Client: The target is a hydrolase, or possibly one domain of it. Where does this antibody Fv sit on it?

Target: MDIKIGDKYKLTSDTHNIIINEKVVPVQKKDETDAAFEERSKIEKYSATGYHANLEKACLYLIDKVGKEDKDTILTLDMLVHEIRQAKEEIKEMGLSLEKPLQE

Starting design: VH: QVQLVQSGAEVKKPGASVKVSCKASGYTFTHYEIHWVRQAPGQGLEWMGWINPFYGLTNYAQKVQGRVTMTADTSTSTAYMDLRSLRSDDTAVYYCARYQTPYGLDVWGQGTTVTVSS VL: DIVMTQTPLSLSVTPGQPASISCKSSQSLDTSQGATLLYWYLQKPGQPPQLLIYEASDRASGVPDRFSGSGSGTDFTLKISRVEAEDVGIYYCMQNLNFLFTFGQGTKVEIK

Modelled complex:
């Protein structure tokens, strides 16, 4: 899974977790020319901020952490949470238990 | 100013438990993990685990798995580390530290000395 | 667990001379997201550790430019271009791949 959330965040997954990643702002090195720094800065890098039990919890955490002034990011996350909750209800109505363990 | 303040020194017997507290101030407690790191006398640093205070998700180092519980009380901005079934080789200074991406463990508590002796 | 191996375990340095510390990891610390999950800490006598370097080569705020980090994959180096009396202490490398943290054994730096 690889989901960009605004300009600063990316959601990824491993076998057990949903991972929030933050974009790393590059810092020019002591002996690095401006041209070399500009070229290196074109490569996007993300570093893991935290591990979360499921996608809904990762989105709710990020909504809380992101400032209110980033309304587009918050709206994107709110839409994802709504879609996740709707999909869970549809699965329950089908009488199927497709577990991931319920750990809320 | 960002600060982590830990509880005082503890002396315990083998088989007992210890609970160390770490009170955070100067930042939003639920936005950052708290890590626990210990240091035996004259030894290096040993990571023990982390807690995400937002909803209590934890991950523990294999060496202490099954003996440690990390908790957080968001109403007091305080993290706790409870180590059970103490052994003499658990004698160490226990640190709490905040994780901040991309910087790592950027703010540390003053340390809590735990002595386990028979 | 990822094993972090530091060499040397002890350094005695004449003031004003360079020092170099190696850290080797048992597996690559480069992520699929372009990050390098290697950190350097200094623990001065009687103090908690303090961050020096993050992302293998980036200095933390307030760290003098005589400290430089380099390396990628499994091989990393911390260099002090001119050792000063305030640089005395134990230096640790640390990794956090998969958000599981391990430290190297430490390198004690002393002034001779």
């Amino acid at each position: 899974m690889d989901i960009k959330i605004g300009d600063k965040y990316k959601l990824t997954s491993d076998t057990h977790n949903i991972i929030i990643n933050e974009k790393v702002v590059p810092v020019q090195k002591k002996d690095e020319t401006d041209a070399a720094f500009e070229e290196r800065s074109k490569i996007e890098k993300y570093s893991a901020t935290g591990y979360h039990a499921n996608l809904e919890k990762a989105c709710l955490y990020l909504i809380d952490k992101v400032g209110k002034e980033d309304k587009d990011t918050i709206l994107t996350l709110d839409m994802l949470v709504h879609e996740i909750r709707q999909a869970k209800e549809e699965i329950k109505e089908m009488g199927l238990s497709l577990e991931k363990p319920l750990q809320e | 100013q960002v600060q982590l303040v830990q509880s005082g020194a503890e002396v315990k017997k083998p088989g007992a438990s210890v609970k160390v507290s770490c009170k955070a101030s100067g930042y939003t407690f639920t936005h950052y993990e708290i890590h626990w790191v210990r240091q035996a006398p004259g030894q290096g640093l040993e990571w023990m685990g982390w807690i995400n205070p937002f909803y209590g998700l934890t991950n523990y180092a294999q060496k202490v798995q099954g003996r440690v519980t990390m908790t957080a009380d968001t109403s007091t901005s305080t993290a706790y580390m409870d180590l059970r079934s103490l052994r003499s080789d658990d004698t160490a200074v226990y640190y709490c530290a905040r994780y901040q991406t991309p910087y790592g463990l950027d703010v540390w508590g003053q340390g809590t000395t735990v002595t386990v002796s028979s | 667990d990822i094993v972090m191996t530091q060499t040397p375990l002890s350094l005695s340095v004449t003031p004003g001379q360079p020092a170099s510390i190696s850290c080797k990891s048992s597996q690559s610390l480069d992520t699929s997201q372009g990050a390098t999950l290697l950190y350097w800490y200094l623990q001065k006598p009687g103090q908690p550790p303090q961050l020096l370097i993050y992302e293998a080569s980036d200095r933390a705020s307030g760290v003098p430019d005589r400290f430089s980090g380099s390396g990628s994959g499994t091989d990393f180096t911390l260099k002090i271009s001119r050792v000063e009396a305030e640089d005395v202490g134990i230096y640790y490398c640390m990794q956090n791949l998969n958000f599981l943290f391990t430290f190297g054994q430490g390198t004690k730096v002393e002034i001779k």

Consultant: On a set of strands, their neighbouring loops and a helix. All structures and binding changes here are computed, and none is confirmed by measurement. HC and LC mark the binder's heavy and light chains, each numbered sequentially.

Client: What is the net effect of changing HC His31 to Tyr and LC Phe99 to Tyr?

Consultant: A large predicted loss in binding. HC His31 hydrogen-bonds to target Tyr61 and Asp64, while LC Phe99 rests against target Gly50 and Tyr51. The variant cannot be placed reliably, and neither change can be blamed alone.

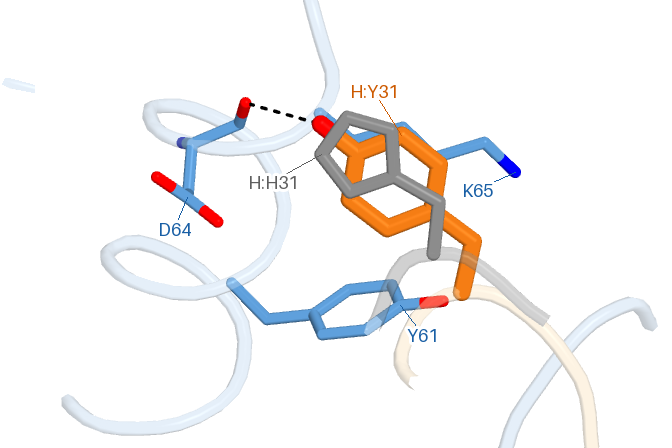
HC His31 to Tyr, with the old side chain gray, the new one orange, and target Tyr61, Asp64 and Lys65 blue. The close-ups each come from a single predicted structure, whose polar contacts are dashed; only those that persist from model to model count as bonds in the text.

Client: With HC Phe54 to Trp and LC Gln33 to Met, does the binder become less sticky?

Consultant: Yes, far less, by prediction. HC Phe54 lies against Leu60, Tyr61 and Asp64 of the target helix, and LC Gln33 hydrogen-bonds to target Lys10. No dependable structure emerges, but tryptophan may crowd the helix, or methionine may forfeit that bond.

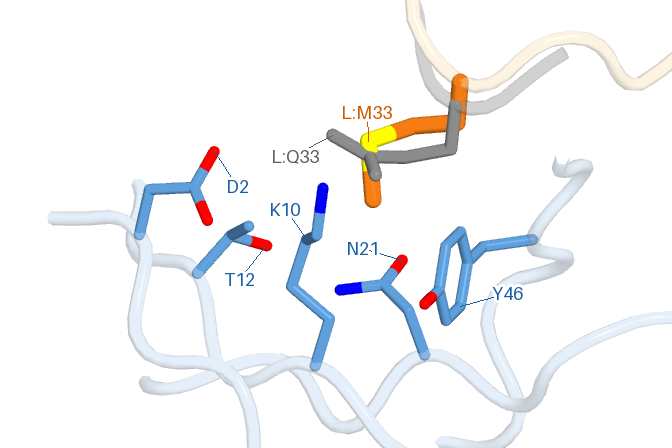
LC Gln33 to Met, near target Lys10 and Tyr46.

Client: Do HC Tyr55 to Arg and LC Ser57 to Leu improve binding?

Consultant: No, predicted binding is much worse. HC Tyr55 hydrogen-bonds to target His52 and leans on target Lys57; LC Ser57 hydrogen-bonds to target Lys29. The new contacts are uncertain, though arginine beside a lysine could be repelled.

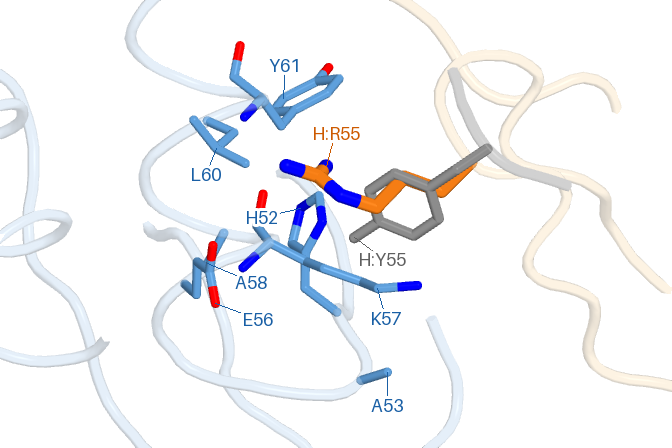
HC Tyr55 to Arg, laid onto the earlier design's pose, near target His52 and Lys57.

Client: Can LC Gln33 to Asn out-bind the current lead?

Consultant: No, it is predicted to fall far short. Besides reaching target Lys10, the glutamine lies along target Tyr46 and pairs with its backbone. Asparagine keeps the amide but is a carbon shorter, so reach may matter, although its placement is unresolved.

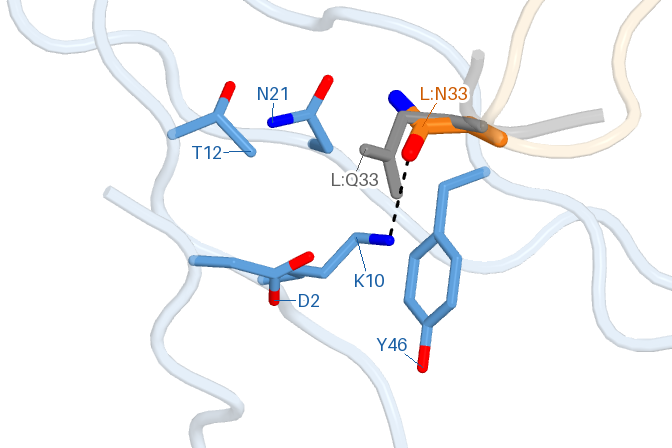
LC Gln33 to Asn, near target Lys10 and Tyr46.

Client: What is the net effect of LC Ser57 to Leu alone?

Consultant: A predicted loss, with no trustworthy structure. Leucine has no hydroxyl to bond with target Lys29, which plausibly explains it. The loss is milder than when HC Tyr55 to Arg accompanies it, suggesting that the arginine does harm too.

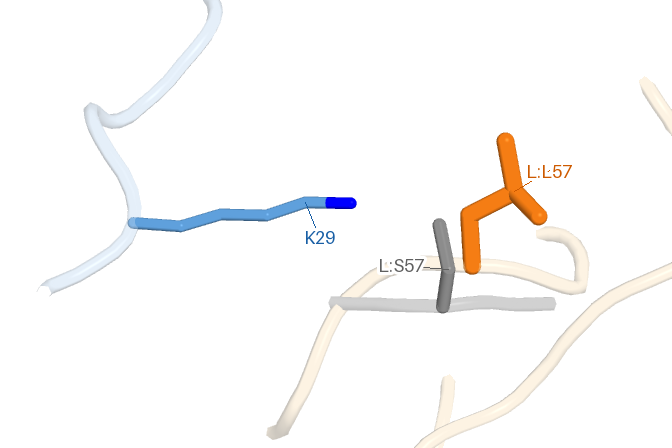
LC Ser57 to Leu, beside target Lys29.

Client: Does LC Tyr54 to Met make the binder less sticky?

Consultant: Yes, much less in the model. This framework tyrosine only grazes target Val27, and the variant's position is unclear. So light a contact does not explain the loss.

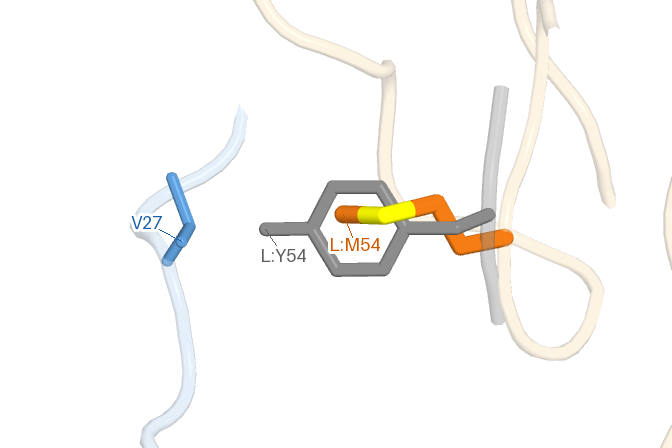
LC Tyr54 to Met, beside target Val27.

Client: Quick question: does HC Tyr32 to Arg bind better?

Consultant: No, it is expected to bind worse. The tyrosine just brushes target Tyr61, and arginine's contacts cannot be assigned. Positive charge near target Lys65 might be unwelcome, but that is conjecture.

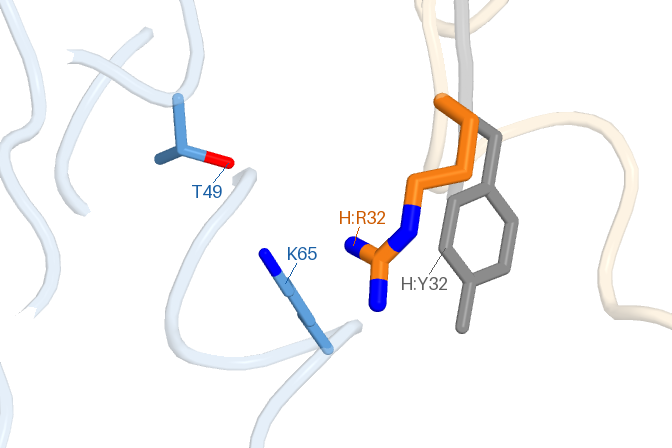
HC Tyr32 to Arg, near target Thr49 and Lys65.

Client: Can HC Leu57 to Phe with LC Glu55 to Tyr beat the current lead?

Consultant: No, its computed binding falls far short. HC Leu57 sits against target His52, and LC Glu55 skims target Val24 and Ser47. Either new ring might be too bulky, but no reliable structure shows this. The starting design remains the current lead.

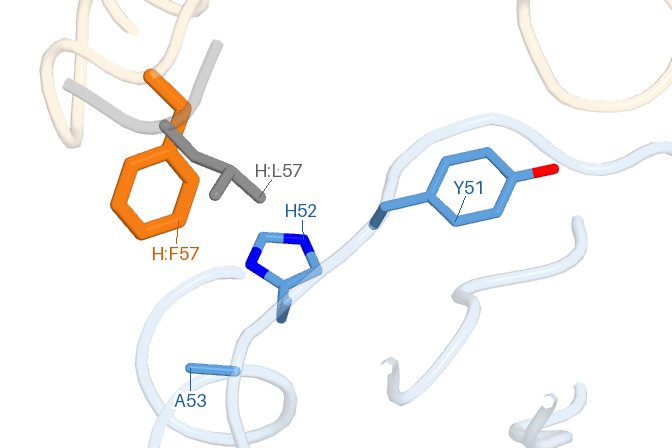
HC Leu57 to Phe, near target Tyr51, His52 and Ala53.

Client: What is the net effect of LC Ser57 to Asp?

Consultant: A predicted gain, making this the current lead. The serine's hydrogen bond to target Lys29 becomes a salt bridge with close packing, and LC Glu55 gains a hydrogen bond to target Ser47. Since leucine loses here, the lysine appears to favor a polar partner, especially a negative one.

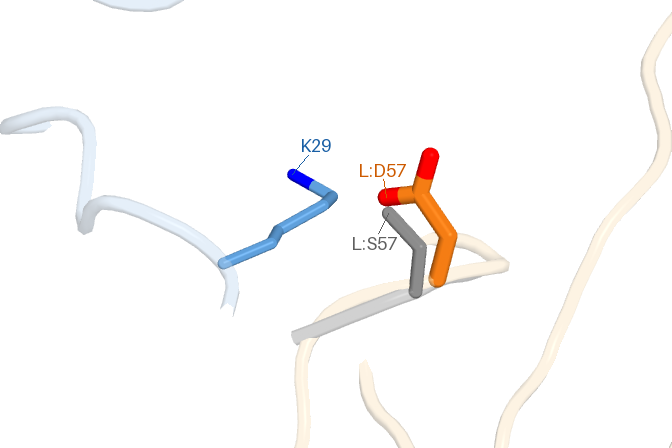
LC Ser57 to Asp, beside target Lys29.

Client: With HC His31 to Gln, is the binder less sticky?

Consultant: Yes, the predicted drop is large. Histidine hydrogen-bonds to both the side chain and backbone of target Asp64 and nestles against target Lys65. Glutamine yields no settled arrangement; being polar is apparently not enough, and the ring's geometry may matter.

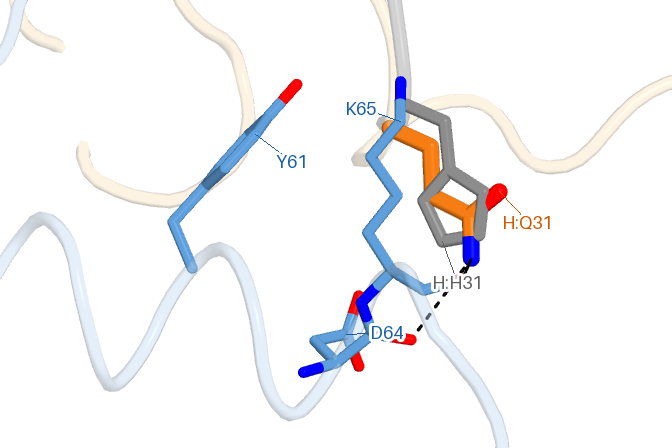
HC His31 to Gln, near target Tyr61, Asp64 and Lys65.

Client: Does HC Thr101 to Gln improve binding?

Consultant: No, modelled binding goes down. Threonine hydrogen-bonds to target Thr49 and the backbone of target Ala48. Glutamine still touches both but trades those bonds for one to target Glu22. Elsewhere, HC Tyr55 shifts its bond from target His52 to the Lys57 backbone, HC Tyr99 meets target Thr49, and LC Glu55 loses its bond to target Ser47. A short hydroxyl side chain seems to suit this strand better.

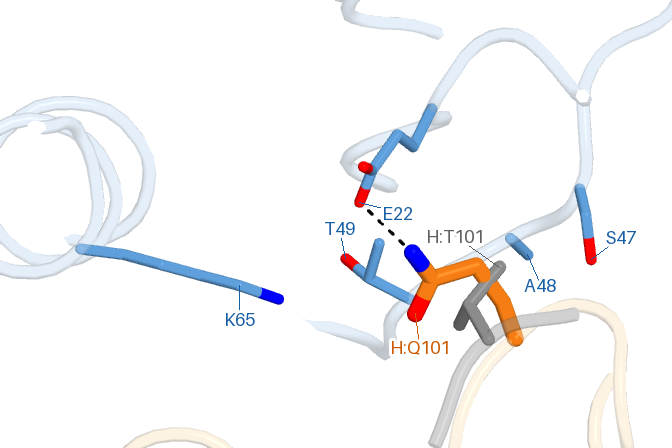
HC Thr101 to Gln, near target Glu22, Ser47, Ala48 and Thr49.

Client: Can HC Phe54 to Ile out-bind the current lead?

Consultant: No, it trails badly in the prediction and has no credible placement. The flat phenyl ring covers target Leu60, Tyr61 and Asp64, which a smaller, branched side chain probably cannot do despite being hydrophobic.

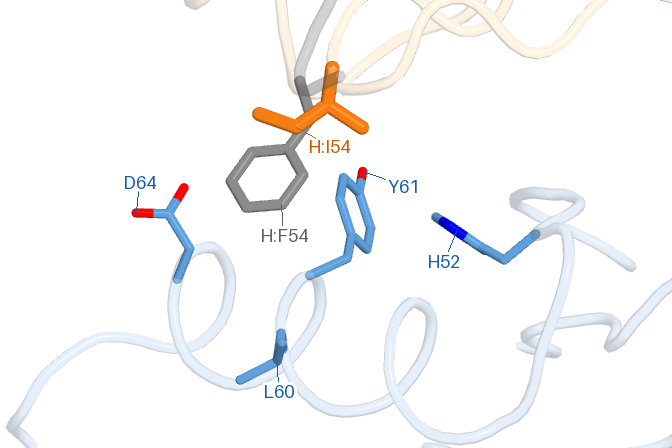
HC Phe54 to Ile, near target His52, Leu60, Tyr61 and Asp64.

Client: What does HC Tyr55 to Asp do to binding overall?

Consultant: It brings a predicted gain and joins the current lead. Aspartate gives up the ring's packing against target His52 but keeps the hydrogen bond, and still contacts target Lys57. HC Asn52 now hydrogen-bonds to target His52 and the Tyr51 backbone, while HC Leu57 reaches target Tyr51. A small acid may let its neighbours settle closer while complementing the lysine, which fits the poor showing of the arginine variant.

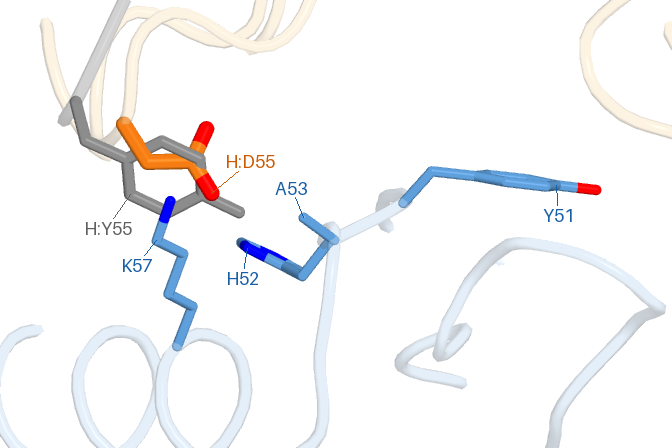
HC Tyr55 to Asp, near target Tyr51, His52, Ala53 and Lys57.

Client: With HC Glu33 to Ser and LC Gly34 to Tyr, does the binder become less sticky?

Consultant: No, it is predicted to be stickier, and both changes carry forward. HC Glu33 has only faint contact with target Thr49, Gly50 and Tyr51, and serine has none that persists. LC Gly34 grazes target Lys45, whereas tyrosine settles against target Tyr46.

LC Ala35 gains a backbone bond to target Tyr46, HC Phe54 meets target His52, and HC Leu57 meets target Ala53. In exchange, LC Gln33 and LC Ala35 lose packing against target Tyr46 and Lys45 respectively, and LC Glu55 loses its bond to target Ser47. The added ring may help, as may removing a poorly paired charge, but their shares cannot be separated.

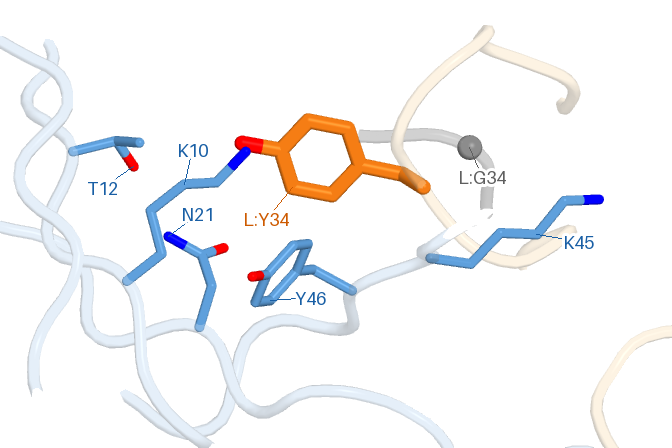
LC Gly34 to Tyr, near target Lys10, Lys45 and Tyr46.

Client: Can LC Leu37 to Pro with LC Asn98 to Gly out-bind the current lead?

Consultant: No, the prediction is roughly a tie, so neither is kept. Proline drops leucine's marginal contact with target Ser47. LC position 98 hydrogen-bonds to target Tyr51 through its backbone, which glycine preserves, probably explaining why little changes.

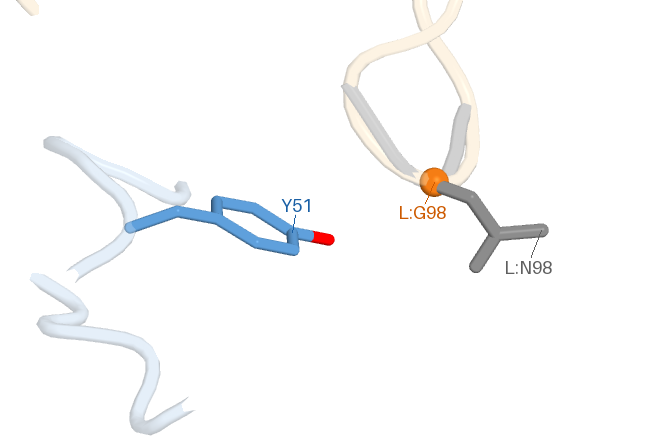
LC Asn98 to Gly, beside target Tyr51.

Client: What is the net effect of LC Phe99 to Leu?

Consultant: A computed loss in binding. Phenylalanine spans target Ala48 and Tyr51, while leucine reaches only Tyr51. HC Tyr99 gains contact with target Thr49 and a bond to the Ala48 backbone, but LC Asp57 loses its packing against target Lys29. The broader ring seems to fill this space better.

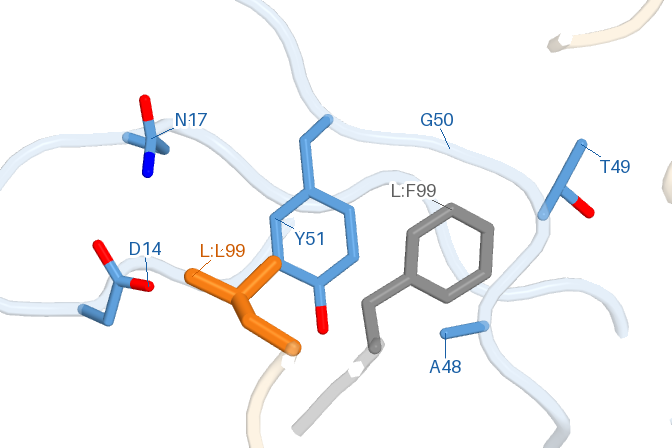
LC Phe99 to Leu, near target Ala48, Thr49, Gly50 and Tyr51.

Client: Which design comes out best overall?

Consultant: The one combining HC Glu33 to Ser, HC Tyr55 to Asp, LC Gly34 to Tyr and LC Ser57 to Asp. It is predicted to bind far better than the start, with a confidently modelled interface.

Final design: VH: QVQLVQSGAEVKKPGASVKVSCKASGYTFTHYSIHWVRQAPGQGLEWMGWINPFDGLTNYAQKVQGRVTMTADTSTSTAYMDLRSLRSDDTAVYYCARYQTPYGLDVWGQGTTVTVSS VL: DIVMTQTPLSLSVTPGQPASISCKSSQSLDTSQYATLLYWYLQKPGQPPQLLIYEADDRASGVPDRFSGSGSGTDFTLKISRVEAEDVGIYYCMQNLNFLFTFGQGTKVEIK

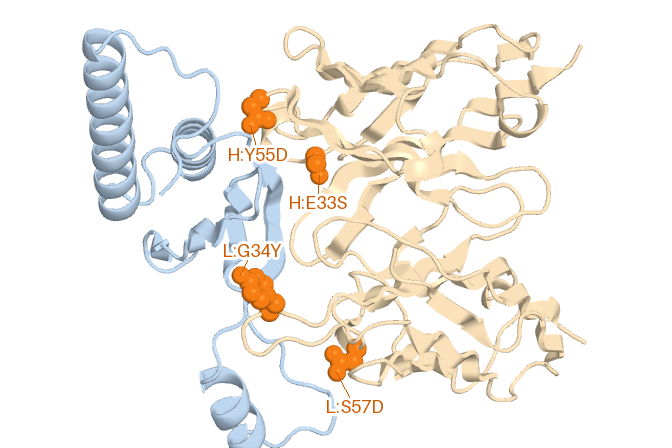
The final complex, with the target pale blue, the binder pale orange and the changed side chains as orange spheres.

Client: So what does this target want from a binder?

Consultant: The predictions favor small acids facing its lysines: LC Asp57 at target Lys29, and HC Asp55 at target Lys57 and His52. LC Asp58 and LC Asp65 also form salt bridges, to target Lys29 and Lys30 respectively.

They favor rings against the helix and exposed tyrosines: HC His31 and HC Phe54 around target Tyr61 and Asp64, and HC Trp50 and LC Phe99 at target Tyr51. LC Tyr34 at target Tyr46 is supported only together with HC Ser33. Along the strands, they favor hydrogen-bonding side chains of matching length, short at HC Thr101 and longer at LC Gln33.

They argue against swapping those phenylalanines for aliphatic residues, replacing HC His31 with glutamine, or putting leucine or arginine beside the target's lysines. Light contact is no guarantee that a position is free, either: the predictions favor keeping LC Tyr54 and HC Tyr32.